# Side-chain replacements in a minibinder for a flavin reductase family protein

The target is a flavin reductase family protein from Thermotogota.

Target sequence: MQPLDMKKQFGIFPMPIVVIGTLHGTKVNFMTAAWAVQVDHNPPMVGMALSKDHLTSANIKTAGWFSINIPTADHVVATDYVGIHSGSETDKSNAFPVFYSRQKKAPMIEGCALSMECRLVQTFEINSDPFFIGKIEALFANGNYLTDDKPDFSKMPPLLYCSTDGSYWQVGERVAKAWSVGRKKDD

Starting binder: HDELEYEIEILRTQIRASESQIRHLSVFLEEKEEELADAEDDDDDDDEAEEIEELIEEYREVLRELRELKAEAERRLRAAEAEERRRRQ

The predicted pose of the binder on its target:
Amino acid sequence: MQPLDMKKQFGIFPMPIVVIGTLHGTKVNFMTAAWAVQVDHNPPMVGMALSKDHLTSANIKTAGWFSINIPTADHVVATDYVGIHSGSETDKSNAFPVFYSRQKKAPMIEGCALSMECRLVQTFEINSDPFFIGKIEALFANGNYLTDDKPDFSKMPPLLYCSTDGSYWQVGERVAKAWSVGRKKDD
Amino acid sequence: HDELEYEIEILRTQIRASESQIRHLSVFLEEKEEELADAEDDDDDDDEAEEIEELIEEYREVLRELRELKAEAERRLRAAEAEERRRRQ
């Protein structure tokens, strides 16, 4: 095993890419993020680390709601555009077509594989940056990516981000069934 | 070429996105205009009518901005498409 210089290489990769939707008043904002994670499933809850300096962080704190949207490779150009123009210099309100739940708390991206409307439950500070905990209050799936009314990963491979060289990747082939491949074949 | 194709793709996406957002905000604005009319008919809630009026003005401002963004993207798309045709000649 060879050591790496942590000043040049750090963190977990690859990371699934999500796009975060927020409202600033009535104005839509989007931000591309790579540091989102499931933190509970009953109730379903997510966590995400953001910079305190992003408009999205301020919008989450003020509005108390946000969306998480799972793009596919078809969205890579718009996803990267939003990531490059992190809301500091360019109006990104028109980056994606939107839809809303009946509650209309956060804009969600029309055509993503999955979209979820999340209510802010708790905020932690980690080195002055916020870590937001949200409860998933509504979950939507693109019908084109379902099999037997369940999200089908073979139809909607997520976009992955590799921080080592700043590249986007698709998921490769399925290699095994979980909770099965490690079992003894005898008995 | 690759740079021109990229610009055209971004501009087309921005136009479709702006149209989607304009549709939703226009419906929200209509709903709020109806709510304002109901609140103004009720003698006892001036504060409610003022809050609705502020929200209506905010929707109108955002709609205007979205229409401007769409129009600019359309102008840039026409220019990019004209350049694409020129390169094929």

All structures and outcomes here come from computational prediction, with nothing measured in a laboratory.

## 1. Q14M

What happens when Q14, on the binder's first helix, becomes methionine?

Q14M comes out behind the starting design in the prediction. Glutamine hydrogen-bonds to target Y81 and rests against target N94, whereas the variant cannot be placed reliably. Methionine lacks the polar amide, so losing the bond is a plausible cause. The starting design remains the parent.

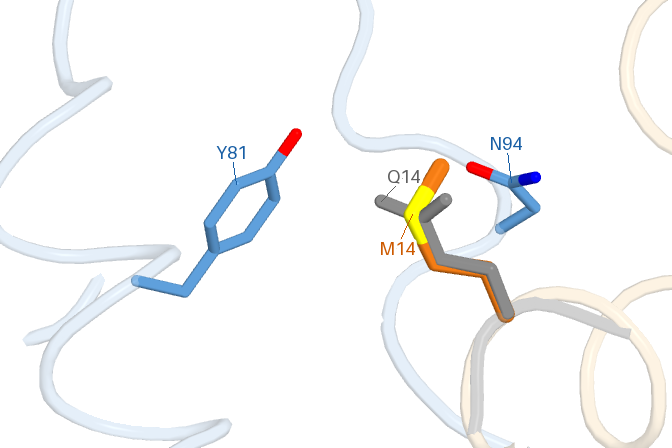
Q14M beside target Y81 and N94, with the old side chain gray, the new one orange and target residues blue. The close-ups each come from a single predicted structure, whose polar contacts are dashed; only those that persist from model to model count as bonds in the text.

## 2. S20F

How does phenylalanine fare in place of the binder's first-helix S20?

S20F underperforms badly in silico and is dropped. Serine lies against target P97 and hydrogen-bonds to the backbone of target V98. No dependable binding arrangement emerges with phenylalanine, whose ring is probably too large for a spot so near the target's main chain.

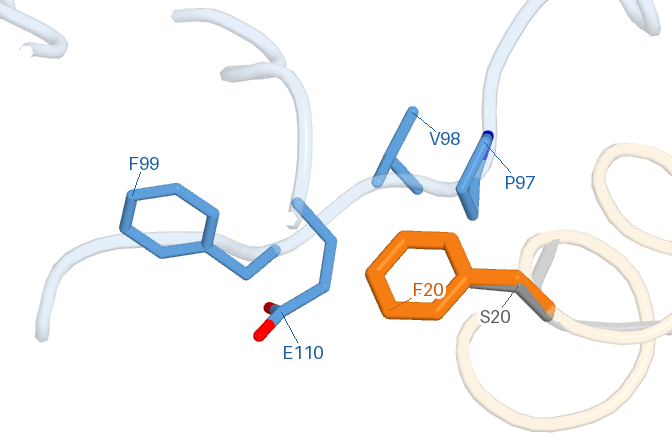
S20F laid onto the parent's pose, with target P97, V98, F99 and E110.

## 3. A17G

What follows from removing the methyl group of A17 on the binder's first helix?

A17G comes out ahead in the prediction and becomes the parent. Alanine presses against target loop residues N94, F96 and P97, which glycine only grazes, and binder L69 gains a contact with target N94. Glycine usually costs helix stability, but here it may let the binder settle closer to the loop.

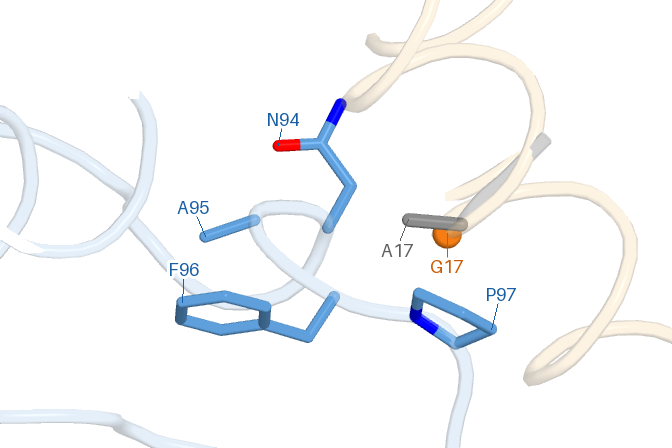
A17G with target N94, A95, F96 and P97.

## 4. Q21H and E58T

What is the joint effect of Q21H on the binder's first helix and E58T on its second?

The pair falls far behind in the prediction and is discarded. Binder Q21 touches target V28 and V98 and hydrogen-bonds to the target backbone at S93 and F96; histidine keeps the packing but loses the F96 bond. Binder E58 contacts target G25 and T26 and bonds to the latter's backbone, while threonine hardly reaches T26. Binder L69 also loses target N94. Either replacement, or both, could be responsible.

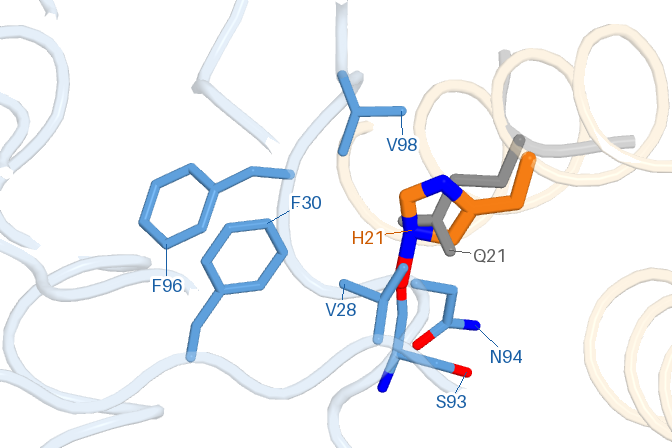
Q21H with target V28, F30, S93, N94, F96 and V98.

## 5. E58L

How does the binder respond when E58 alone becomes leucine?

In silico, E58L underperforms by a wide margin, so glutamate stays. The parent's contacts with target G25 and T26 give way to an uncertain placement of the binder. Leucine's side chain cannot hydrogen-bond to the T26 backbone, which suggests that this loop needs a polar partner with enough reach.

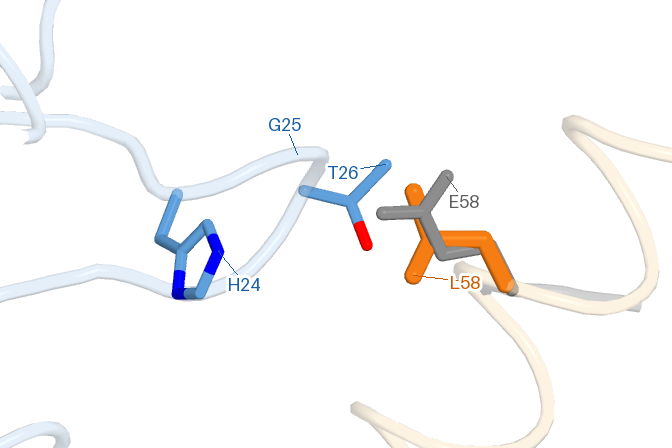
E58L laid onto the parent's pose, with target H24, G25 and T26.

## 6. Q21F and H24I

What do two hydrophobic replacements, Q21F and H24I, do on the binder's first helix?

Together they come out far behind in the prediction, and neither is kept. In the parent, Q21 makes two bonds to the target backbone and binder H24 leans on target Y100; the variant yields no trustworthy complex. Phenylalanine cannot make those bonds, though its effect is inseparable from that of H24I.

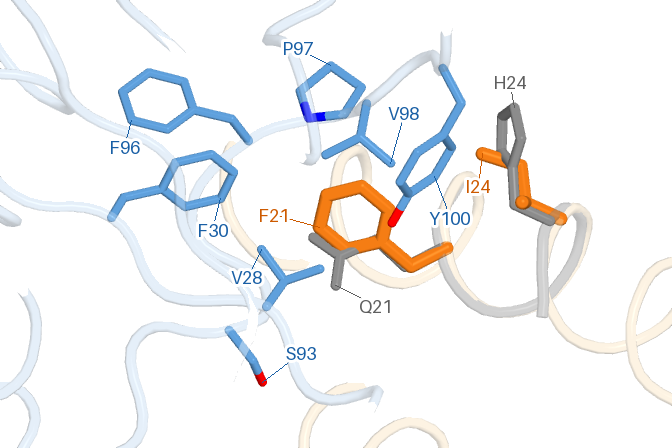
Q21F and H24I laid onto the parent's pose, near target V28, S93, F96, V98 and Y100.

## 7. L69M

Does it matter whether position 69, on the binder's second helix, holds leucine or methionine?

L69M finishes about level in the prediction, and the parent keeps leucine. Both side chains sit against target D91 and N94, consistent with their similar size and hydrophobicity.

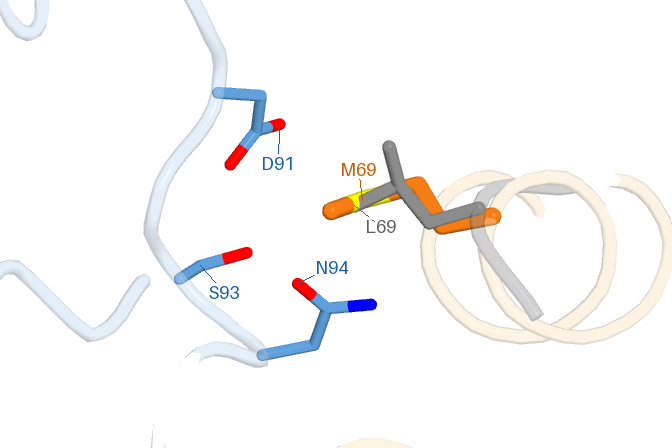
L69M with target D91, S93 and N94.

## 8. L69V

And what if binder L69 becomes valine?

L69V underperforms in silico and is set aside. Valine loses target D91 and only brushes target N94. Binder E65 also ceases to lie near the like-charged D91, but any relief seems too small to offset the packing lost with a shorter side chain.

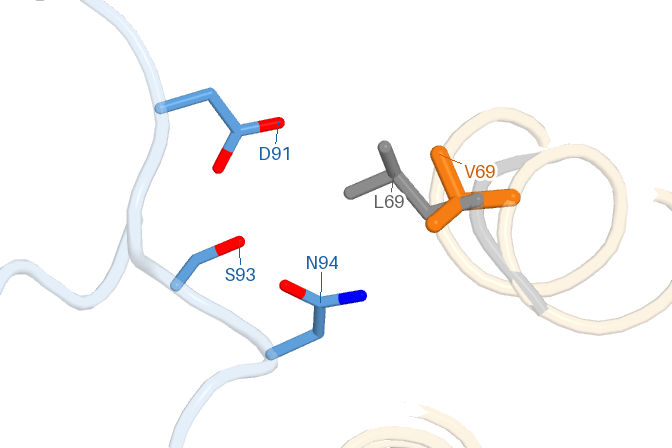
L69V with target D91, S93 and N94.

## 9. E31W

How does tryptophan compare with E31 on the binder's first helix?

The prediction puts E31W behind the parent, which stands. Glutamate forms a salt bridge with target K104, while tryptophan merely lies against that lysine. A broad ring apparently does not make up for the complementary charge.

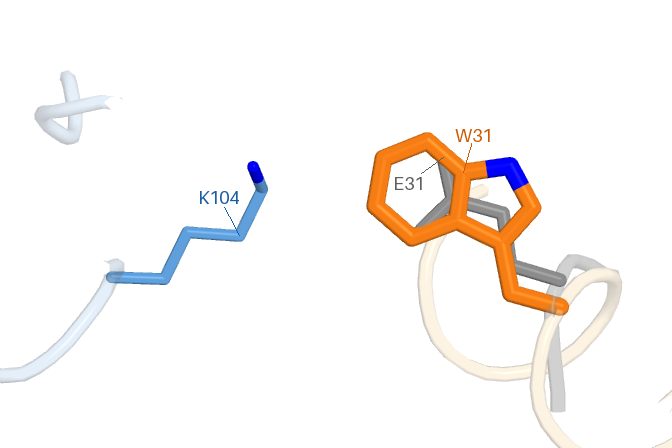
E31W with target K104.

## 10. S20Q

What happens when binder S20 becomes another polar residue, glutamine?

S20Q comes out far behind in the prediction, and serine is retained. The parent's contacts with target P97 and V98 give way to an unreliable placement. Glutamine can hydrogen-bond yet fares poorly, as phenylalanine does, pointing to size as the likely shared problem.

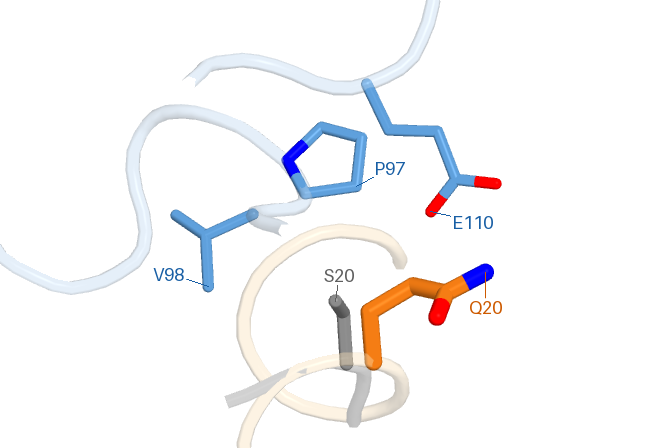
S20Q with target P97, V98 and E110.

## 11. Y6N

What is the effect of exchanging Y6, early in the binder's first helix, for asparagine?

Y6N outperforms the parent in silico and is carried forward. Both residues touch V77 on a target helix, so the contacts do not explain the gain. They show only that this contact survives without an aromatic ring.

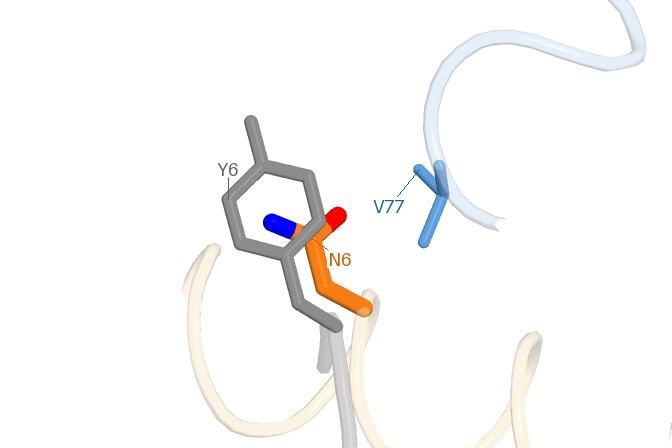
Y6N with target V77.

## 12. S18H

How does histidine do in place of S18 on the binder's first helix?

S18H comes out behind in the prediction and is not adopted. Serine hydrogen-bonds to target N94, whereas histidine just skims target A95. Binder Q14 also loses its packing against N94, and binder Q21 its bond to the target S93 backbone, suggesting that the larger ring unsettles its neighbors. Binder T13 gains target F96 and binder E65 no longer sits near target D91, evidently without compensating.

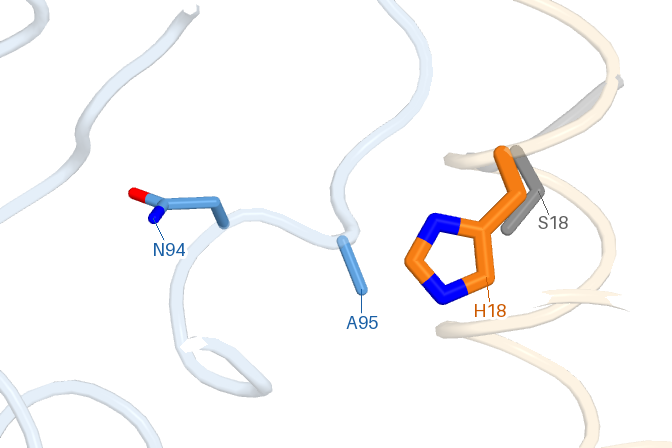
S18H with target N94 and A95.

## 13. T13F and L69M

What results from combining T13F on the binder's first helix with L69M on its second?

This variant outperforms in silico and becomes the parent, with both replacements. Threonine scarcely meets target residues N94 to P97, while phenylalanine nestles against target H75, A78 and F96, a surface suited to an aromatic ring. Binder M69 preserves leucine's contacts. Since L69M alone makes little difference in an earlier parent, T13F is the likelier source of the gain.

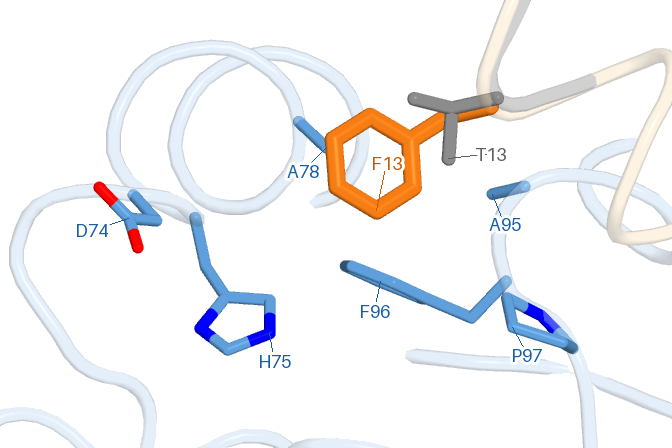
T13F with target D74, H75, A78, A95, F96 and P97.

## 14. E65Q

What does removing the charge of E65 do on the binder's second helix?

E65Q roughly ties with the parent in the prediction, so glutamate remains. It forms a salt bridge with target K27 but lies near the negative target D91; glutamine keeps a hydrogen bond to K27. The lost attraction and the relieved repulsion may cancel.

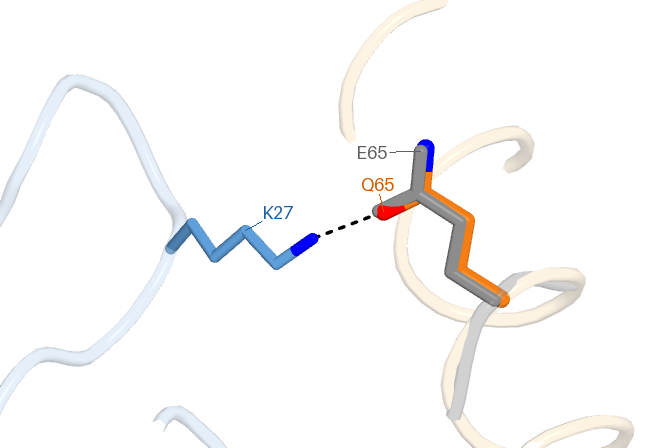
E65Q with target K27.

## 15. F13I and Q21M

How do the binder's first-helix replacements F13I and Q21M fare together?

They underperform severely in silico, leaving the parent unchanged. The variant has no credible docked arrangement. Isoleucine removes the ring that meets target H75, A78 and F96, and methionine removes the amide that bonds to the target backbone at S93 and F96. Either loss could matter.

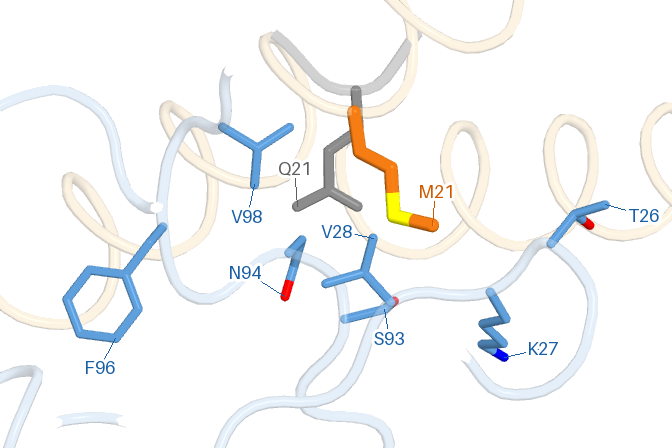
Q21M laid onto the parent's pose, near target V28, S93, F96 and V98.

## 16. E9A and S20T

What comes of pairing E9A with S20T on the binder's first helix?

The pair lands behind the parent in the prediction and is not kept. Alanine gives up most of glutamate's contact with target V77. Threonine preserves serine's contact with target P97 and bond to target V98, and binder F13 gains P97. Lost packing at position 9 or extra bulk at 20 could explain the decline.

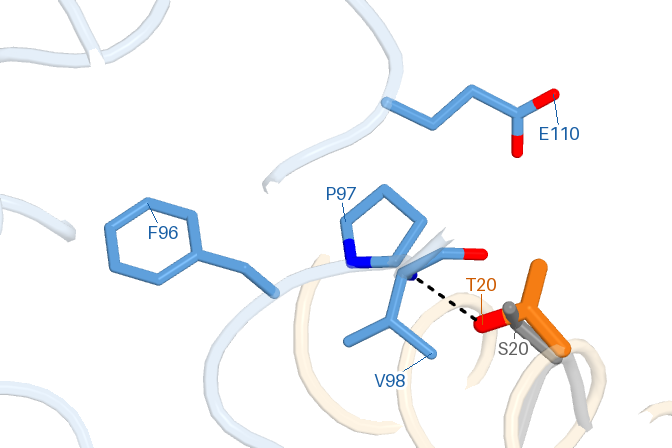
S20T with target F96, P97, V98 and E110.

## What this target wants from a binder

The best design is variant 13, which carries Y6N, T13F, A17G and L69M and comes out far ahead of the start, with a confidently predicted interface.

Final binder: HDELENEIEILRFQIRGSESQIRHLSVFLEEKEEELADAEDDDDDDDEAEEIEELIEEYREVLRELREMKAEAERRLRAAEAEERRRRQ

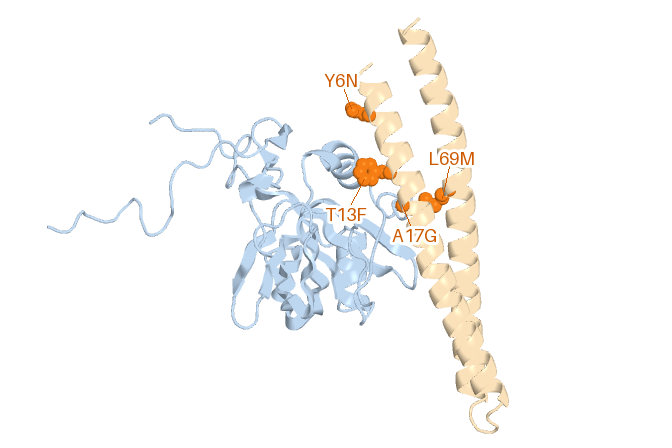
The final complex, with the target pale blue, the binder pale orange and side chains that differ from the start as orange spheres.

The predictions favor small binder residues facing the target loop from S93 to V98: glycine at 17 and hydrogen-bonding serines at 18 and 20. Beside them, they favor glutamine at 14 for target Y81 and probably at 21 for the loop's backbone, although 21 is never replaced alone. An aromatic ring at 13 appears to suit target H75, A78 and F96, and asparagine is preferred to tyrosine at 6.

Farther out, the modelled interface favors glutamate at 31 for target K104 and at 58 for target T26. Binder position 69 accepts leucine or methionine, and 65 accepts glutamate or glutamine. The predictions discourage bulk at 18 or 20, shortening 69 to valine, and trading the polar groups at 14, 31 or 58 for hydrophobic ones.